Q: The target is a DUF1871 domain-containing protein from Paenibacillus, possibly just one domain of it: MDKNLNEIKEIINEWNPIKIEPLLDDEYTVEVQLINDYLQKHEDITFSDLGEKINDIFDNKFKGYFIKTEESFYIAKKILKTK

The starting binder is this nanobody: QVQLVQSGGGLVQAGGSLRLSCAASVRIDSFYTMGWYRQAPGKQRELVADISRKGSTHYADSGKGRFTISRDNAKNTVYLQMNRLKPEDTAVYYCHALPADPDLEDAWGQGTQVTVSS

Predicted starting complex, target first:
């Protein structure tokens, strides 16, 4: 696994915004890949842009179980700091 | 310690303009992002706009089309130009910076009052 991709996975799994129990290591694999793809296509990005994208990704996948908040901005900050 | 010193703000009539400034104690290319938050009485602090190291911008809906964030690396300063101000824009505005160094916490300015009278 790409080192950056694995770091994103660890951050997203720790966050576990859907509160899945038990959380499998690969539960958010699609979402993590979408986040990584977005970062690769947008070489210069703010944390609020990334956070809004994270919210969109999770809202699309988990309609009815995910609520968009500014928690994703905090998650985006963590992700950007791994770079 | 990163210090952010804000200037600008004050009282303005609706429809008017203000420019907020935020000067950093270090080179601003050492931050992933700088930006502006605001907090109105009785409300949570909310993001208004942020700008990346290379100048990409992102705006909250509340100020989109009226507010412009910009940066001047030579002066280590970020600006928020606010046009067509509304009473709803009344708030304390805070400058924010996200350091690239993982050991440093976010930096915040001291806040400046913006009051928009009708």
């Amino acid at each position: 696994m790409d080192k950056n991709l694995n770091e994103i996975k660890e951050i997203i799994n720790e966050w576990n915004p859907i509160k899945i129990e038990p959380l499998l290591d690969d539960e958010y694999t699609v979402e993590v890949q979408l986040i990584n793809d977005y970062l690769q296509k947008h070489e210069d990005i703010t944390f609020s842009d990334l956070g809004e994208k994270i919210n969109d990704i999770f809202d699309n996948k988990f309609k009815g179980y995910f609520i968009k908040t500014e928690e994703s901005f905090y998650i985006a900050k963590k992700i950007l700091k791994t770079k | 310690q990163v210090q952010l010193v804000q200037s600008g703000g004050g009282l303005v009539q609706a429809g008017g303009s203000l420019r907020l400034s935020c000067a950093a104690s270090v080179r601003i290319d050492s931050f992933y992002t700088m930006g502006w938050y605001r907090q109105a009485p009785g409300k949570q602090r909310e993001l208004v706009a942020d700008i990346s190291r290379k100048g990409s911008t992102h705006y909250a809906d509340s100020g989109k089309g009226r507010f412009t964030i910009s940066r001047d690396n030579a002066k280590n300063t970020v600006y928020l130009q606010m046009n067509r101000l509304k009473p709803e824009d009344t708030a304390v505005y805070y400058c924010h910076a996200l350091p690239a160094d993982p050991d440093l916490e976010d930096a915040w300015g001291q806040g400046t009052q913006v009051t928009v009278s009708s």

Where do they meet?

A: The site spans the target's loop residues Asp44 to Thr46 and neighbouring helices bearing Phe47, Ser48, Lys77, Leu80 and Lys81. The binder's CDR2 lies by the loop, CDR3 faces the lysines, and CDR1 and the framework help cover the target's Phe47. Numbering is sequential along each chain, not by an antibody scheme. All structures and binding effects here are computed, not measured, and may be mistaken.

Q: What does the first substitution, S52Y, do to the binder?

A: It is predicted to be very damaging. Ser52 in CDR2 hydrogen-bonds to the target's Asp44, whereas the tyrosine variant finds no reliable binding position. The ring probably cannot fit so close to the loop.

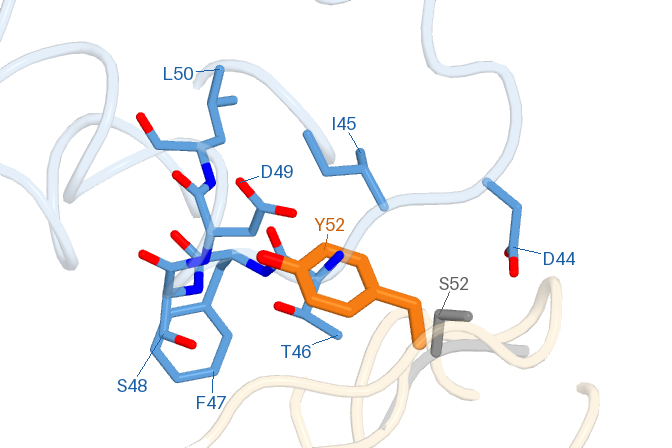
S52Y, laid onto the earlier design's pose near target residues Asp44 to Leu50, with the old side chain gray, the new one orange and the target's residues blue. Here and below, any dashes link polar atoms that lie close in one sampled model; only those that persist from model to model count as bonds in the text.

Q: And Y32D, in CDR1?

A: Predicted affinity is about unchanged. The binder's Tyr32 rests against the target's Leu80 and Lys81 and hydrogen-bonds to the backbone of Leu80 and Lys83. Aspartate makes no lasting contact, so those interactions seem to add little. The starting design stays.

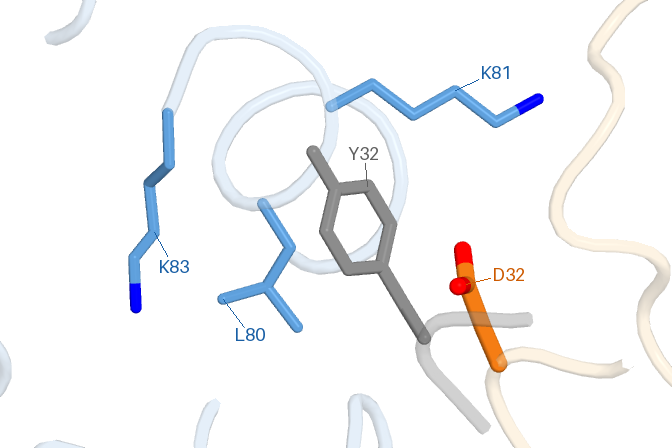
Y32D with the target's Leu80, Lys81 and Lys83.

Q: How about L98F, in CDR3?

A: It is predicted to bind more tightly. Leucine touches the target's Lys77 and Lys81; phenylalanine keeps both and also reaches Phe47 and Leu80. The broad ring likely fills the space between these hydrophobic residues and the lysines' carbon chains. This becomes the best design so far.

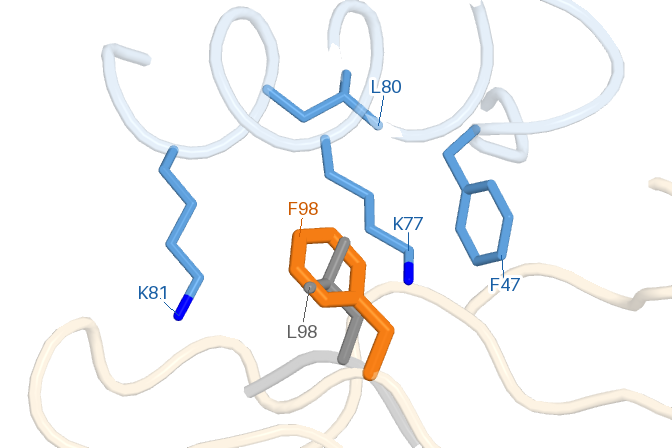
L98F with the target's Phe47, Lys77, Leu80 and Lys81.

Q: On that design, what does T33V do?

A: Predicted affinity falls. Like threonine, valine at this CDR1 position sits against the target's Thr46 and Phe47, but the binder's Tyr32 loses the target's Lys81 and its Phe98 loses Leu80. The two side chains are similar in shape, so replacing a hydroxyl with a methyl may be what unsettles the fit.

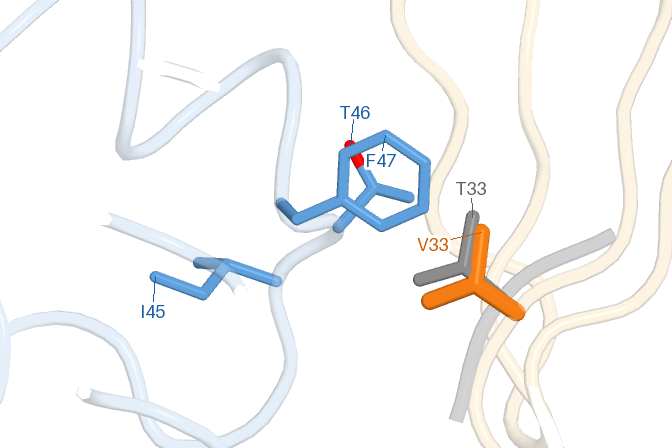
T33V with the target's Ile45, Thr46 and Phe47.

Q: What about D50S, in CDR2?

A: The substitution is predicted to be severely harmful. The binder's Asp50 hydrogen-bonds to the target's Thr46 and to both the side chain and backbone of Ser48. With serine, no dependable complex emerges. A short, neutral side chain presumably cannot replace a carboxylate that accepts several bonds at once.

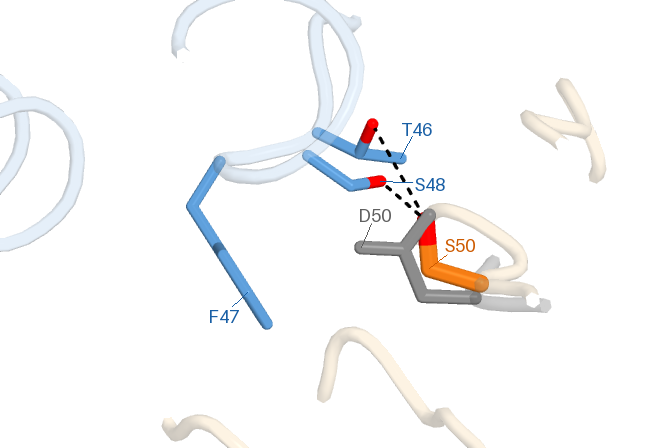
D50S with the target's Thr46, Phe47 and Ser48.

Q: How does T33I fare?

A: It is predicted to bind much more weakly. Isoleucine still meets the target's Thr46 and Phe47, but the binder's Tyr32 leaves the target's Lys81, and framework Leu47 loses the target's Glu70 and Phe73. Added hydrophobic bulk may push the binder out of position.

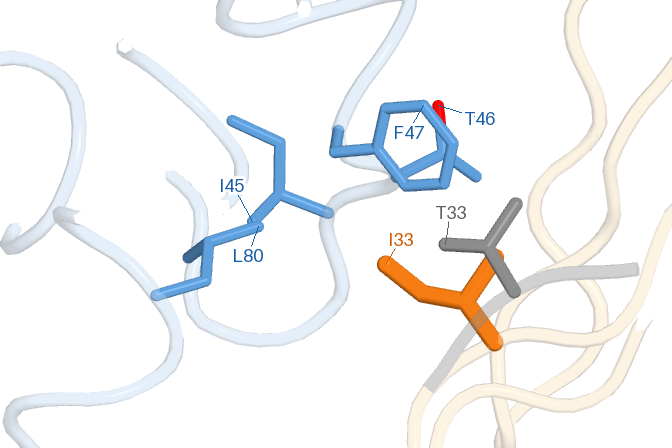
T33I with the target's Ile45, Thr46, Phe47 and Leu80.

Q: What happens with F98I?

A: Predicted affinity drops. Isoleucine keeps the target's Phe47 and Lys77 but gives up Leu80 and Lys81, even as the binder's Thr33 gains a hydrogen bond to the backbone of Phe47. The smaller, branched side chain apparently cannot span the patch.

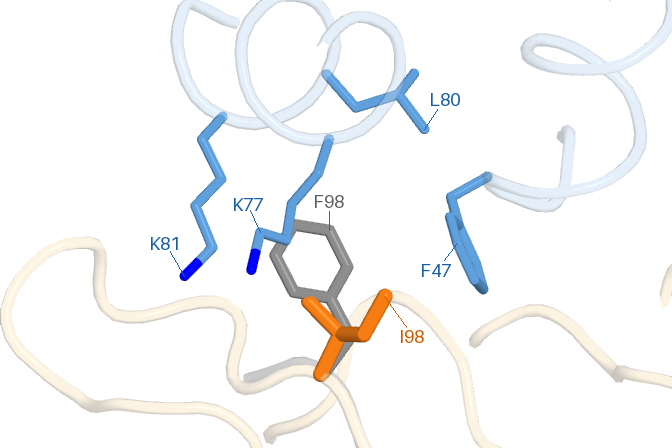
F98I with the target's Phe47, Lys77, Leu80 and Lys81.

Q: And F98Y?

A: This is predicted to be harmful. Of phenylalanine's partners on the target, tyrosine retains only Lys77, and the binder's Thr33 comes away from the target's Thr46. The hydroxyl may be hard to accommodate in this hydrophobic spot, displacing the ring. Phe98 stays.

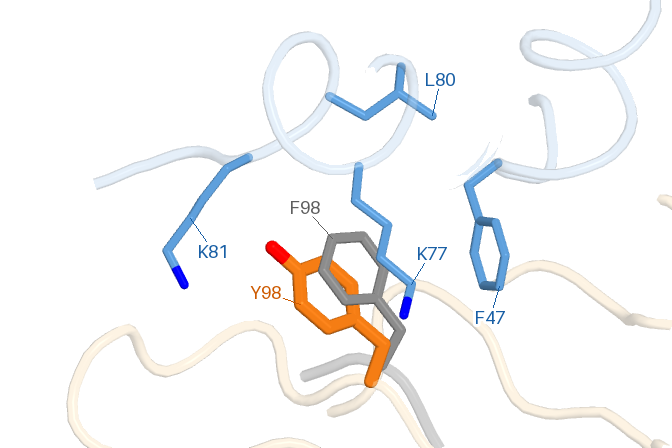
F98Y with the target's Phe47, Lys77, Leu80 and Lys81.

Q: What does S52A do?

A: Predicted affinity rises. Alanine gives up serine's hydrogen bond to the target's Asp44 and nestles against Asp44, Ile45 and Thr46. The backbones of the binder's Arg53 and Gly55 now bond to Asp44, and its Thr33 bonds to the backbone of the target's Phe47. A small methyl seems to let CDR2 settle around the aspartate, which tyrosine's bulk would prevent. The best design so far now carries L98F+S52A.

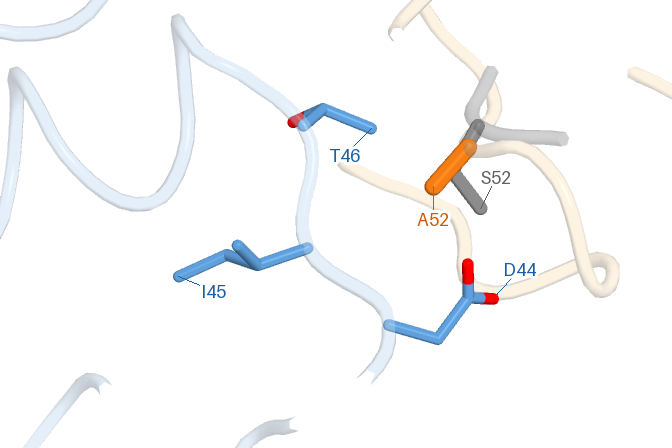
S52A with the target's Asp44, Ile45 and Thr46.

Q: With those in place, what about T33S?

A: It is predicted to be tolerated, with no real gain, so threonine stays. Serine keeps the target's Thr46 but neither touches nor bonds to Phe47, which the binder's Leu47 now reaches. Taken with valine and isoleucine, this suggests the position prefers a small side chain with a hydroxyl.

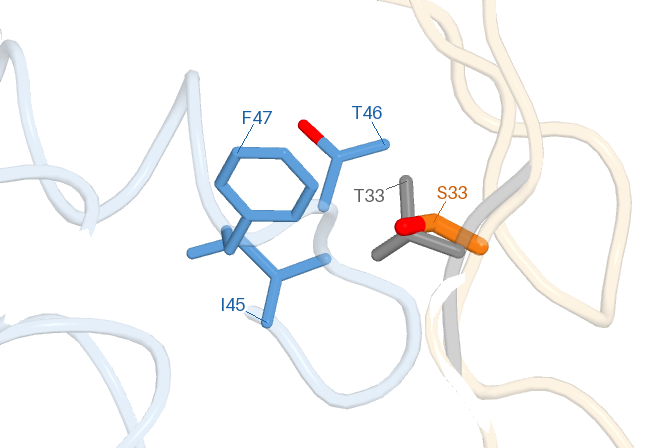
T33S with the target's Ile45, Thr46 and Phe47.

Q: How does I51K, in CDR2, turn out?

A: The variant is predicted to bind more weakly. Both isoleucine and lysine only graze the target's Thr46, so the contacts do not explain it. This position usually faces a nanobody's core, where a charge could disturb the support for CDR2.

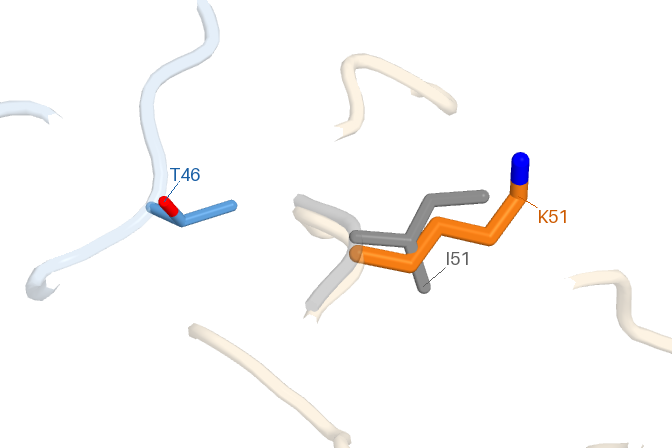
I51K with the target's Thr46.

Q: And P99Y, in CDR3?

A: It is predicted to be advantageous. Proline and tyrosine alike hardly reach the target's Lys81, but the binder's framework Tyr37 and Leu47 regain contact with the target's Phe47. Any benefit seems indirect, perhaps through a change in the shape of CDR3. P99Y joins the best design so far.

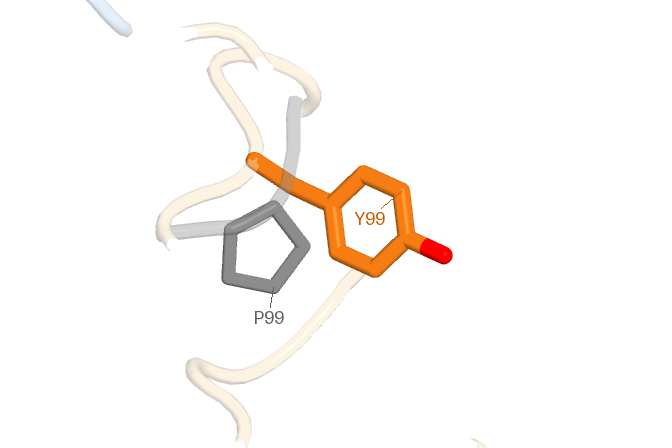
P99Y, with no target residue close enough to be drawn.

Q: What comes of S56Y, in CDR2?

A: Predicted affinity falls sharply. The binder's Ser56 makes several hydrogen bonds with the target's Asp44. Tyrosine keeps the one from its own backbone, touches the target's Ile45 and bonds to Asp49, but the binder's Leu47 loses the target's Phe47, Glu70 and Phe73. The new contacts seem a poor trade for serine's close fit.

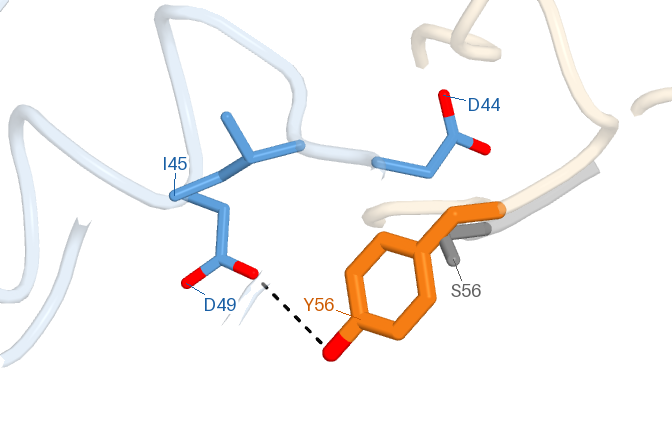
S56Y with the target's Asp44, Ile45 and Asp49.

Q: What about D106N, in CDR3?

A: It is predicted to be highly damaging. The binder's Asp106 forms a salt bridge with the target's Lys77, while asparagine holds no stable contact. The backbone bond from the binder's Leu104 to the target's Lys81 also disappears. Since asparagine is nearly the same size, the charge is probably what matters.

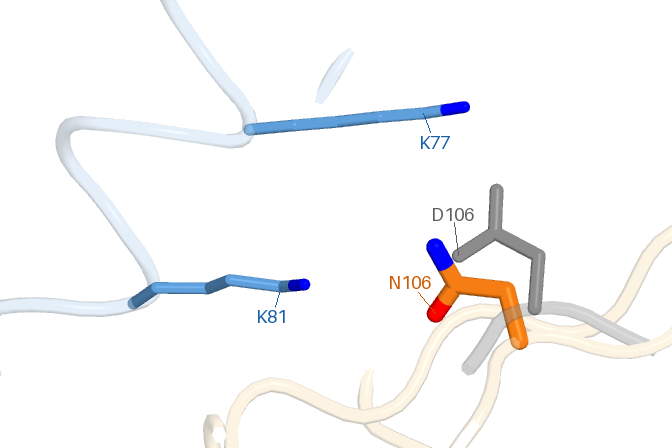
D106N with the target's Lys77 and Lys81.

Q: How does Y32S do?

A: It is predicted to be harmless but no improvement, so tyrosine stays. The binder's Tyr32 leans on the target's Leu80, whereas serine merely brushes Ile45. The binder's Tyr37 and Leu47 also slip off the target's Phe47 at no evident cost, so those contacts alone are unlikely to explain the round with P99Y.

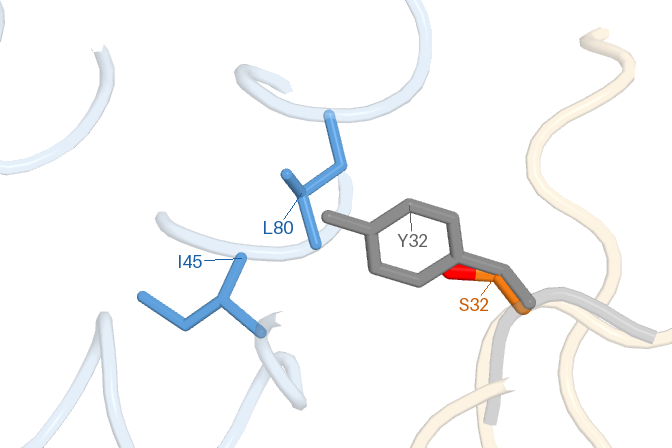
Y32S with the target's Ile45 and Leu80.

Q: And P102D, in CDR3?

A: This variant is predicted to bind far more weakly. The binder's Pro102 lies against the target's Lys81, which aspartate scarcely reaches despite its opposite charge. The binder's Leu104 loses its bond to that lysine, and its Tyr37 and Leu47 leave the target's Phe47. Proline's rigid ring may hold the loop in shape.

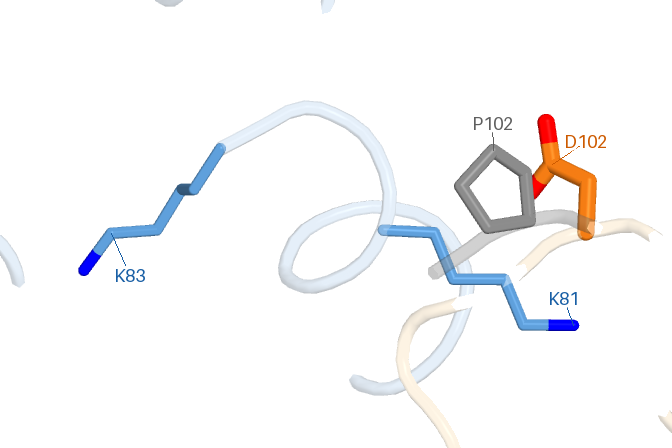
P102D with the target's Lys81 and Lys83.

Q: Which design is best overall?

A: The one with S52A+L98F+P99Y, which has a confidently modelled interface and is predicted to bind much more tightly than the start: QVQLVQSGGGLVQAGGSLRLSCAASVRIDSFYTMGWYRQAPGKQRELVADIARKGSTHYADSGKGRFTISRDNAKNTVYLQMNRLKPEDTAVYYCHAFYADPDLEDAWGQGTQVTVSS

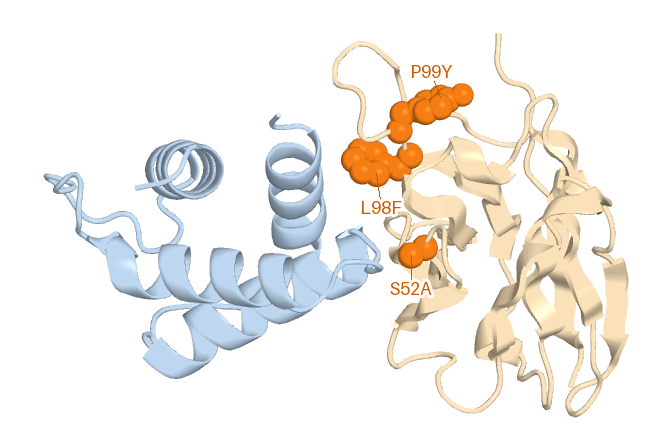
The whole final complex, with the target pale blue, the binder pale orange and the side chains that differ from the start as orange spheres.

Q: What does this target want from a binder?

A: The predictions favor a close-fitting CDR2, with alanine at binder position 52 and serine at 56 around the target's Asp44. They favor two binder carboxylates: Asp50 for the target's Thr46 and Ser48, and Asp106 for its Lys77. Binder position 98 does best with phenylalanine, spanning the target's Phe47, Lys77, Leu80 and Lys81, and position 33 with threonine or serine. The binder's Ile51, Tyr99 and Pro102 are also preferred, possibly for shaping its loops, while position 32 is forgiving.

On the binder, the predictions argue against bulky rings at 52 or 56, purely hydrophobic side chains at 33, isoleucine or tyrosine at 98, neutralizing Asp50 or Asp106, and placing lysine at 51 or aspartate at 102.